Student: The target is an ankyrin repeat domain-containing protein from Bacillota.

Target sequence: MSEQELKNLQIYIGKRNQNQTDEQVIDHIKKINDETPLTQEEWHKLIFPSCNNGQVEILKFVLSHIQSLNNVKEYMIHTVYGRNENINENRIVVLKEFIKYLTDNKEECLNETMINAGWFGETEIVKFLIKNGANKGYKNQNDLGLLECSERVEKQFKDSSLKEFLKNNQ

Starting minibinder: SMTAAERVEGARSVYRRLQEVRAAAEATDDPAELERLRDELWRLIDEFLALRSDDYDLNYEIIKEIGGLRNLIAAK

This is the structural model for those sequences.
Amino acid sequence: MSEQELKNLQIYIGKRNQNQTDEQVIDHIKKINDETPLTQEEWHKLIFPSCNNGQVEILKFVLSHIQSLNNVKEYMIHTVYGRNENINENRIVVLKEFIKYLTDNKEECLNETMINAGWFGETEIVKFLIKNGANKGYKNQNDLGLLECSERVEKQFKDSSLKEFLKNNQ
Amino acid sequence: SMTAAERVEGARSVYRRLQEVRAAAEATDDPAELERLRDELWRLIDEFLALRSDDYDLNYEIIKEIGGLRNLIAAK
Repeated sequence: MSEQELKNLQIYIGKRNQNQTDEQVIDHIKKINDETPLTQEEWHKLIFPSCNNGQVEILKFVLSHIQSLNNVKEYMIHTVYGRNENINENRIVVLKEFIKYLTDNKEECLNETMINAGWFGETEIVKFLIKNGANKGYKNQNDLGLLECSERVEKQFKDSSLKEFLKNNQ
Repeated sequence: SMTAAERVEGARSVYRRLQEVRAAAEATDDPAELERLRDELWRLIDEFLALRSDDYDLNYEIIKEIGGLRNLIAAK
């Protein structure tokens, strides 16, 4: 498909509040694919907009067409990027789906995702990742850990929730 | 009040300015300059998030650049 048609499809998938059901979105993608089969590169470009809404059925459908899923860590990191408590339940649903694809580097992927969630002070996502095997004491190659994230988030966003969580869980 | 096209153009501007921060960070070891660049990085992050651009490919590249810059500045 053309570059513009692919961008339009990405926007269609990513806009949660346009009153389309998951089934309608999936049927639209099927119709496009039936007329002109999507390449593996084009299928990969539908992953990120499928993460936006936490409608995991669209994400599952897209992933079912991917022959070799790479960059799972990066998709998890992008899922937690930014501060938006209104979509955190949706983000957790998407993370659960990606966790199923983790094999050799599960702890590394969980740790890196946790530090990124902590960077934005998303405490409920941090708790979820720790519960699923992330190491609360992890520090990345630049010595950035949850304690450092908590101090910065309190200063930048005036949100002490991560700091309080870490205090109460030593 | 911003159109979709204006939001995408704003995201392109953020990406360009992030690349300028990268060049400045690579060029200095001065702690005062690195603090300024860290503050500028945070301002650009806030600007990007407020734009809510629907260019998902560009958004992906911006997020990757922010992560790389965070690590670059922290390594100094």

Tutor: Every structure and every effect on binding here comes from a computer prediction, and none is measured.

Student: What does L49F do in the binder's second helix?

Tutor: Predicted affinity decreases. The leucine rests against target G82, whereas the phenylalanine meets target Y81, and binder Y60 stops packing against target H78. The larger ring may nudge the neighboring helix out of place. The starting design remains our baseline.

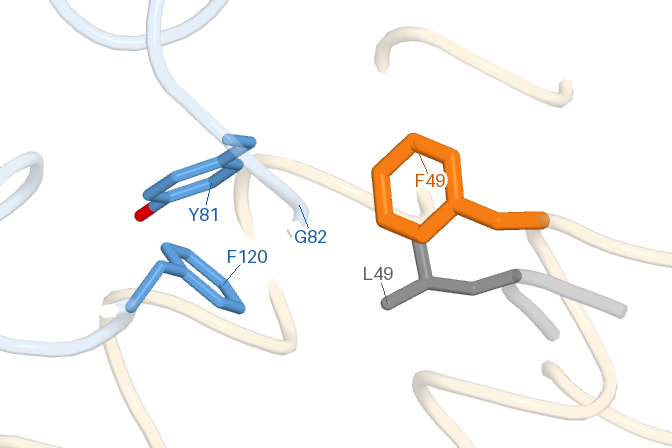
L49F beside target Y81, G82 and F120, with the old side chain gray, the new one orange and target residues blue. Only one of the repeated predictions is pictured each time, with dashes for its possible hydrogen bonds; the description keeps to bonds found in a majority of the models.

Student: And N71K, in the third helix?

Tutor: That candidate is predicted to bind worse. The asparagine only grazes target N140 and N142, and the model cannot place the lysine variant reliably. Such faint contacts don't explain the loss.

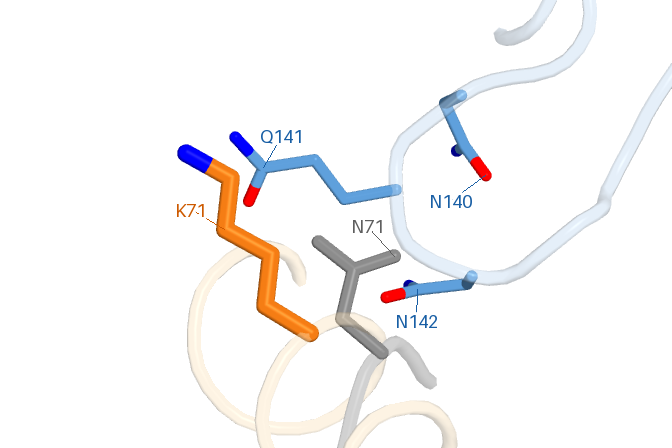
N71K near target N140, Q141 and N142.

Student: What about Y56R, earlier in that helix?

Tutor: It is far less likely to bind, by the model. The tyrosine nestles among target Q10, G14, F48 and P49 and hydrogen-bonds to N52. The arginine variant has no dependable pose, but a flexible, charged chain is probably a poor substitute for a broad ring here.

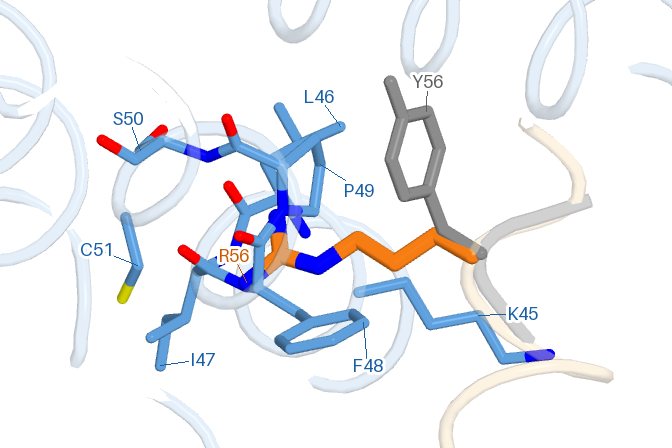
Y56R laid onto the earlier design's pose, near target K45, F48 and P49.

Student: How does L49Y fare?

Tutor: The calculation disfavors it. Tyrosine keeps the leucine's contact with target G82, but binder D54 loses its packing against target I11, and binder Y60 its packing against target H78. Both aromatic replacements disturb contacts elsewhere, which suggests too much bulk at 49.

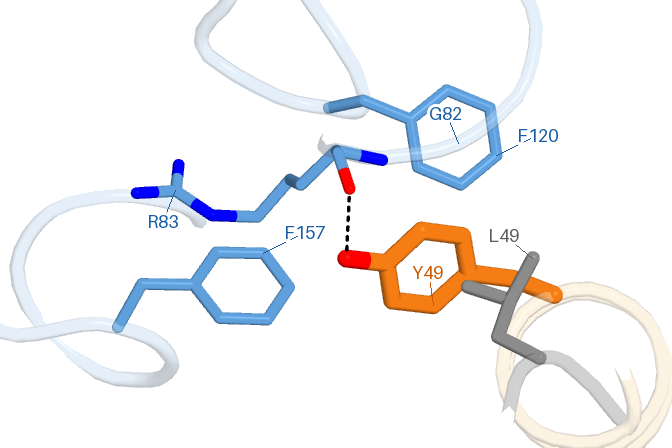
L49Y with target G82, R83, F120 and F157.

Student: What happens with D54W, in the loop before the third helix?

Tutor: Predicted affinity decreases. The aspartate touches target I11 and forms a salt bridge with K15. Tryptophan lies against both but cannot pair with the charge. Binder Y56 also loses its hydrogen bond to target N52, and binder Y60 its packing against target H78. The added surface apparently fails to repay these losses.

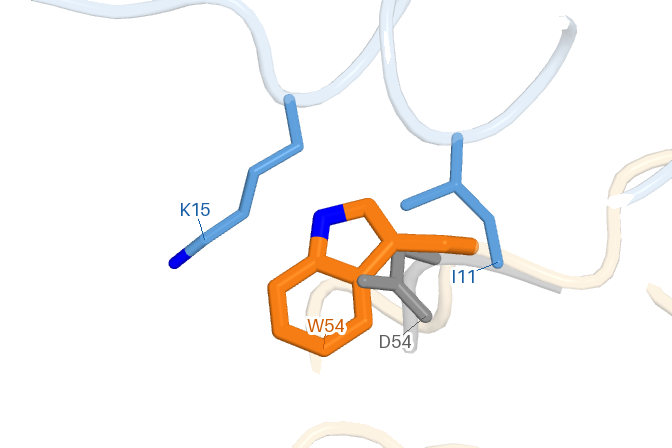
D54W next to target I11 and K15.

Student: Suppose Y56A and D57Y come together?

Tutor: The pair is computed to be strongly unfavorable. Alanine removes the ring seated by target F48 and P49, while tyrosine replaces an aspartate that hydrogen-bonds to target Q10 and forms a salt bridge with K45. The new arrangement is uncertain, and either mutation could be responsible.

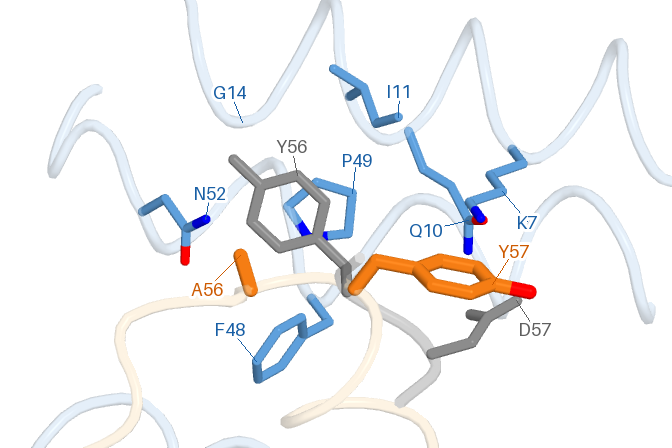
Y56A and D57Y with target Q10, G14, F48, P49 and N52.

Student: What about I63Y with R70T, both in the third helix?

Tutor: This candidate is less likely to bind, by the model. In the baseline, I63 leans on target H78 and Y81, while R70 lies against target W119 and hydrogen-bonds to N116. Tyrosine might crowd the first site, or threonine fall short of the second, but no trustworthy pose emerges to tell us.

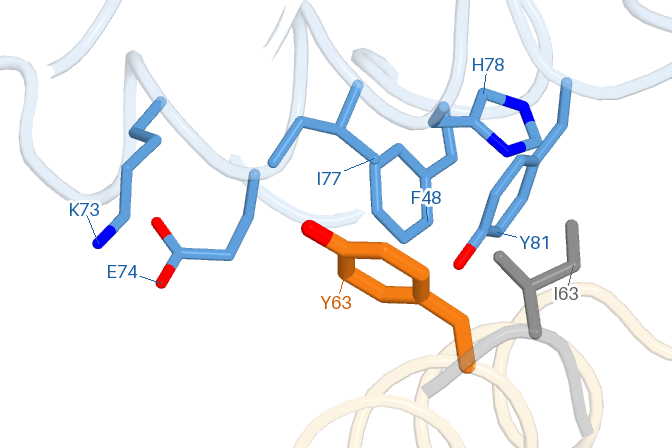
I63Y among target F48, I77, H78 and Y81.

Student: And D46A in the second helix, with A74R in the third?

Tutor: Together they are predicted to bind worse. Binder D46 just brushes target Q156 and F157, and binder A74 brushes target N142. The mutations remove a negative charge and add a positive one, but with the variant's placement unresolved, the contacts offer no explanation.

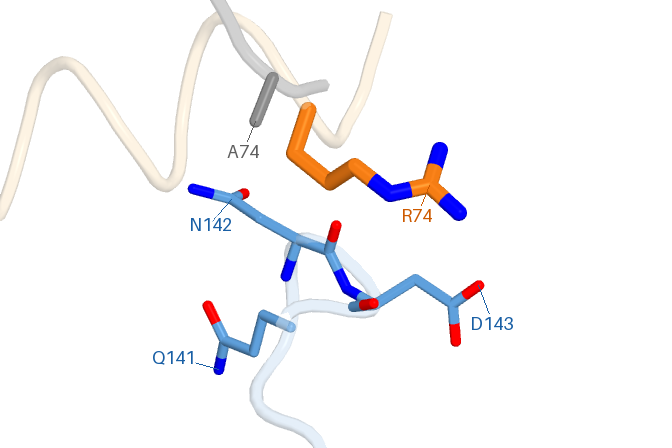
A74R near target Q141, N142 and D143.

Student: What comes of R38M in the second helix, with R70L?

Tutor: Predicted affinity increases, and this becomes the baseline. Binder R38 has no lasting contact, whereas methionine settles against target R152, which also gains a salt bridge from binder E35. Removing a positive charge near that arginine plausibly helps. Leucine at 70 gives up the hydrogen bond to target N116 but keeps a nonpolar contact with W119.

Elsewhere, binder Y60 reaches target E74, binder N71 hydrogen-bonds to target N140, and binder W42 leaves target W119. Neither mutation can take the credit alone.

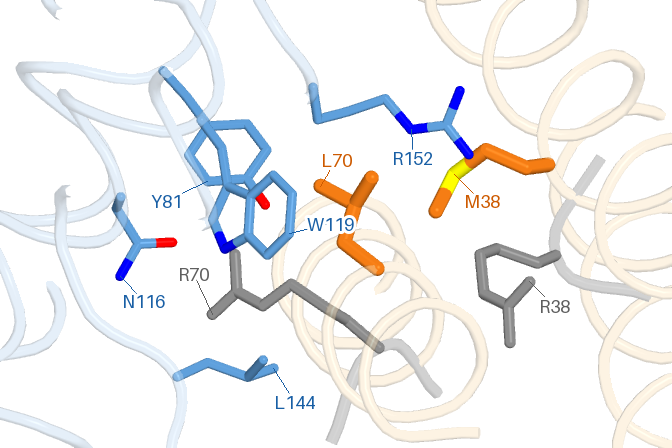
R38M and R70L with target N116, W119, L144 and R152.

Student: How does A74Q do on that baseline?

Tutor: The calculation strongly disfavors it. The alanine now tucks against target W119 and L144, and the glutamine variant has no clear docking position. A snug, nonpolar spot may not accept a longer polar chain, which would also fit the earlier candidate containing A74R.

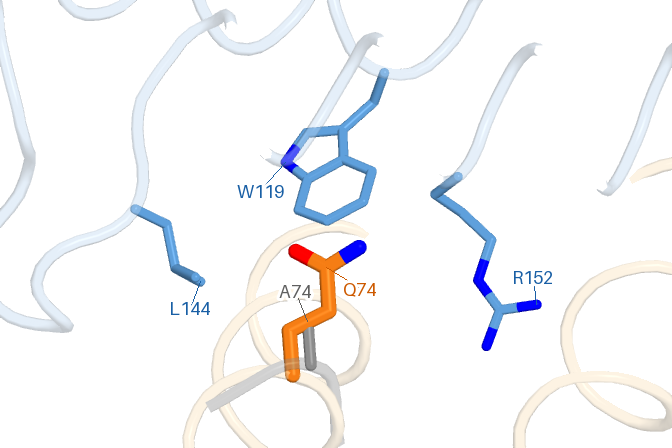
A74Q laid onto the earlier design's pose, by target W119, L144 and R152.

Student: What about R52Y in the loop, with Y60L in the third helix?

Tutor: That combination is predicted to bind much worse. Binder position 52 goes from skimming target K15 to hydrogen-bonding with target N52. At 60, tyrosine contacts target F48 and E74, while leucine keeps only F48. Losing the ring's reach may outweigh the new bond, though the two effects aren't separated.

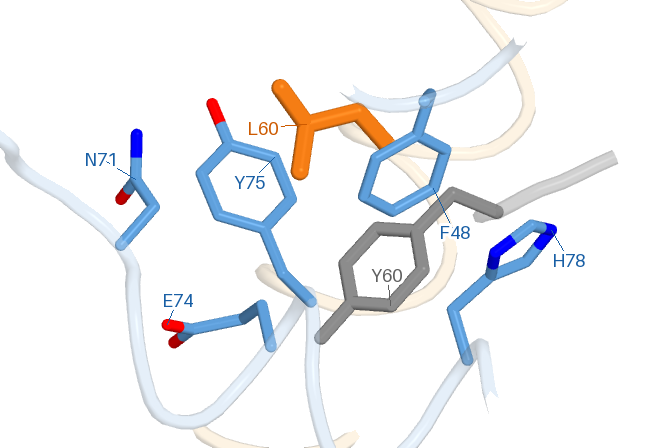
Y60L among target F48, E74, Y75 and H78.

Student: And Y56N?

Tutor: Predicted affinity decreases sharply. In this baseline the tyrosine sits against target Q10 and P49, and with asparagine the model finds no convincing arrangement. Asparagine can form hydrogen bonds, but it presumably covers too little of the surface that the ring occupies.

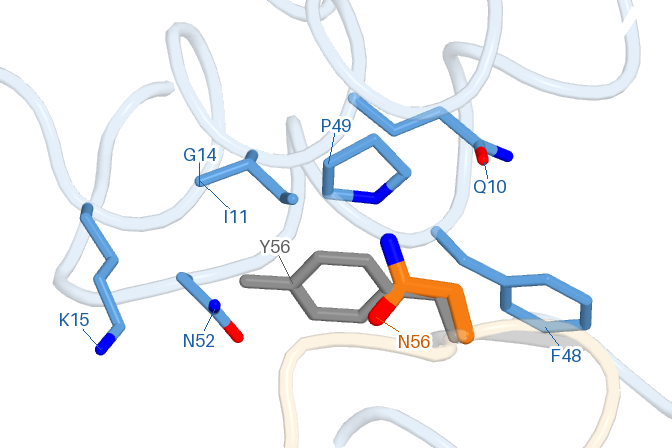
Y56N laid onto the earlier design's pose, near target Q10, F48, P49 and N52.

Student: What does G67F do in the third helix?

Tutor: It is far more likely to bind, by the model, and is carried forward. Glycine hardly reaches target Y81, while phenylalanine fits among I77, V80, Y81, N116 and F120. It appears to fill a vacant, largely hydrophobic pocket, and replacing glycine may also steady the helix.

Binder Y56 gains contact with target I11, the backbone of binder Y60 hydrogen-bonds to target H78, and binder N71 hydrogen-bonds to target N116. Binder L49 loses its contact with target G82.

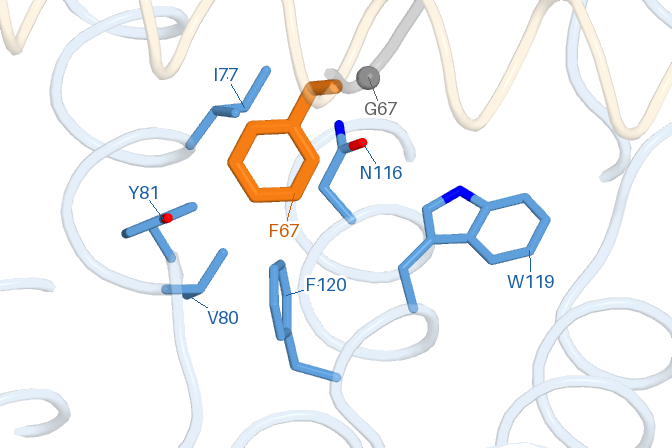
G67F with target I77, V80, Y81, N116 and F120.

Student: How about D57Y with A75I, near opposite ends of that helix?

Tutor: They are computed to be highly unfavorable. Tyrosine lies against target K45 and F48 but forfeits the aspartate's salt bridge to K45 and hydrogen bond to Q10. Isoleucine adds target L144 to the alanine's contact with N142.

Binder F67 gains target W119, but binder Y56 slips from target I11 and G14, and binder Y60 from target Y75. I suspect the lost polar pairing, although D57Y never appears alone.

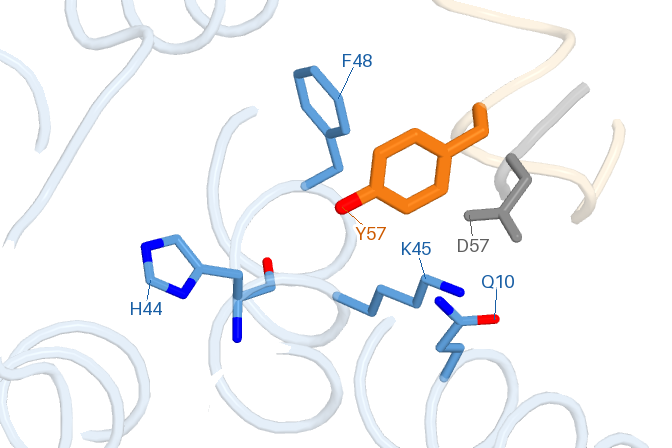
D57Y near target Q10, H44, K45 and F48.

Student: What happens with F67P and L70R?

Tutor: Predicted affinity decreases steeply. Of the phenylalanine's pocket, proline touches only target Y81, and it may distort the helix too. Arginine regains the hydrogen bond to target N116 and lies along W119 and L144.

Binder M38 and W42 pick up target W119, and binder N71 meets target N142. However, binder E35 loses its salt bridge to target R152, and binder F48 and L49 leave target Y81. The emptied pocket is a likely cause, though arginine may contribute.

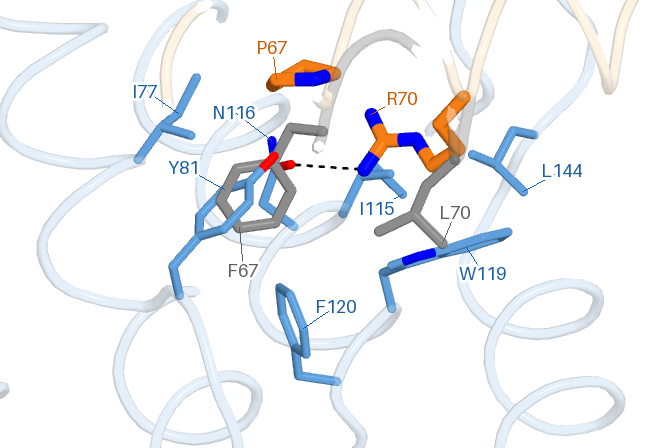
F67P and L70R with target I77, Y81, N116, W119 and F120.

Student: And Y56E?

Tutor: It is predicted to bind worse. The tyrosine spans target Q10, I11, G14, F48 and P49, while glutamate keeps only P49 and adds a hydrogen bond to H78. Binder D55 gains a salt bridge to target K7, and binder F67 touches target W119. Against that, binder D57 loses packing with target K45, and binder Y60 loses target Y75 and its backbone bond to H78. As with the other replacements at 56, the ring's coverage seems hard to make up.

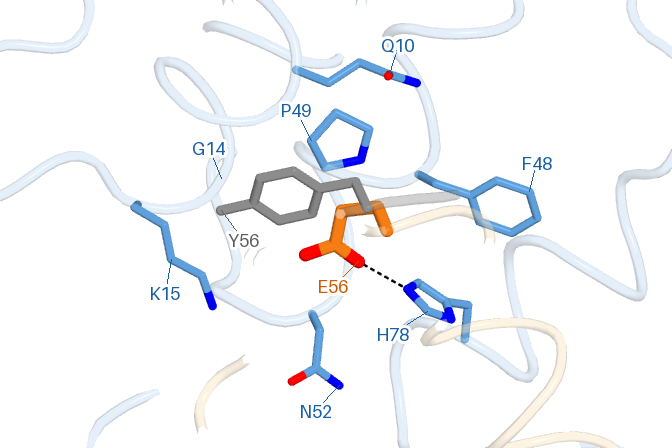
Y56E among target Q10, G14, F48, P49 and H78.

Student: What does L49N do?

Tutor: The calculation favors it, so it joins the baseline. Leucine simply rests against target Y81, whereas asparagine keeps that contact and adds a hydrogen bond, although binder I45 loses touch with target F120. A compact polar group seems to suit this spot better than the aromatic rings, though those were tried on an earlier baseline.

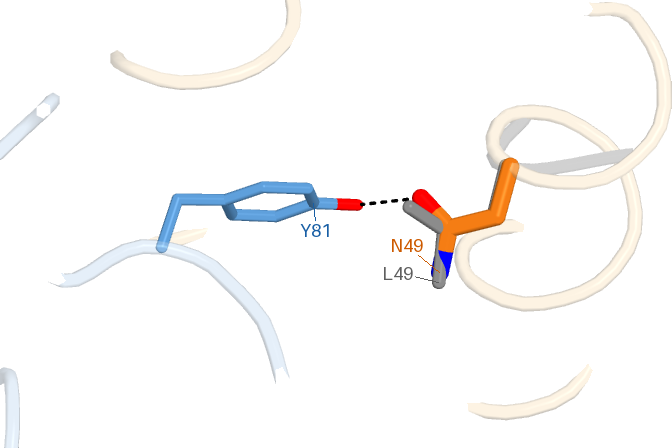
L49N beside target Y81.

Student: Which design comes out best overall?

Tutor: The one carrying R38M, L49N, G67F and R70L. It is predicted to bind far better than the start, and its modelled interface is confident.

Final sequence: SMTAAERVEGARSVYRRLQEVRAAAEATDDPAELERLMDELWRLIDEFNALRSDDYDLNYEIIKEIFGLLNLIAAK

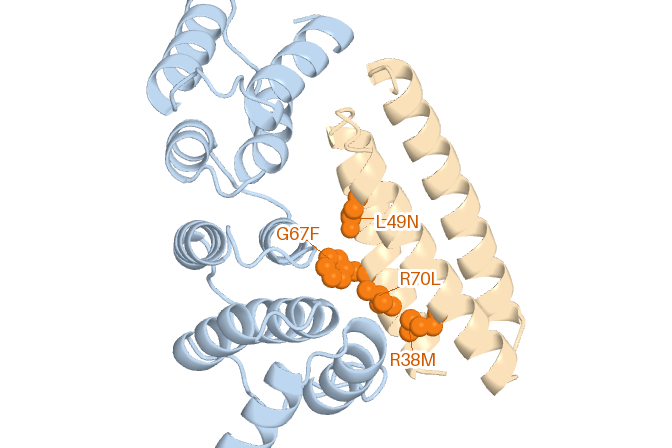
The final complex, with the target pale blue, the binder pale orange and side chains that differ from the start as orange spheres.

Student: So what does this target want from a binder?

Tutor: The predictions favor two aromatic anchors on the third helix: F67 in the pocket lined by target I77, V80, Y81 and F120, and Y56 against target Q10, I11, G14, F48 and P49. Between them, they favor keeping Y60 and I63 by target F48 and H78, though the evidence there comes from paired mutations.

Around these anchors, the preferred design matches polar groups to partners: binder D57 with target Q10 and K45, D54 near target K15, E35 with target R152 and K155, N49 with target Y81, and N71 with target N116, W119 and N140. Nonpolar M38 and L70, favored as a pair, meet target R152 and W119, while small A74 fits by target W119 and L144.

The predictions argue against replacing either anchor, putting large rings at binder positions 49 or 54, or placing lysine at 71 or long polar chains at 74. Tyrosine at 57 is suspect too. Added bulk is best rewarded where a pocket stands empty, and tends to be disfavored where it displaces a charged partner.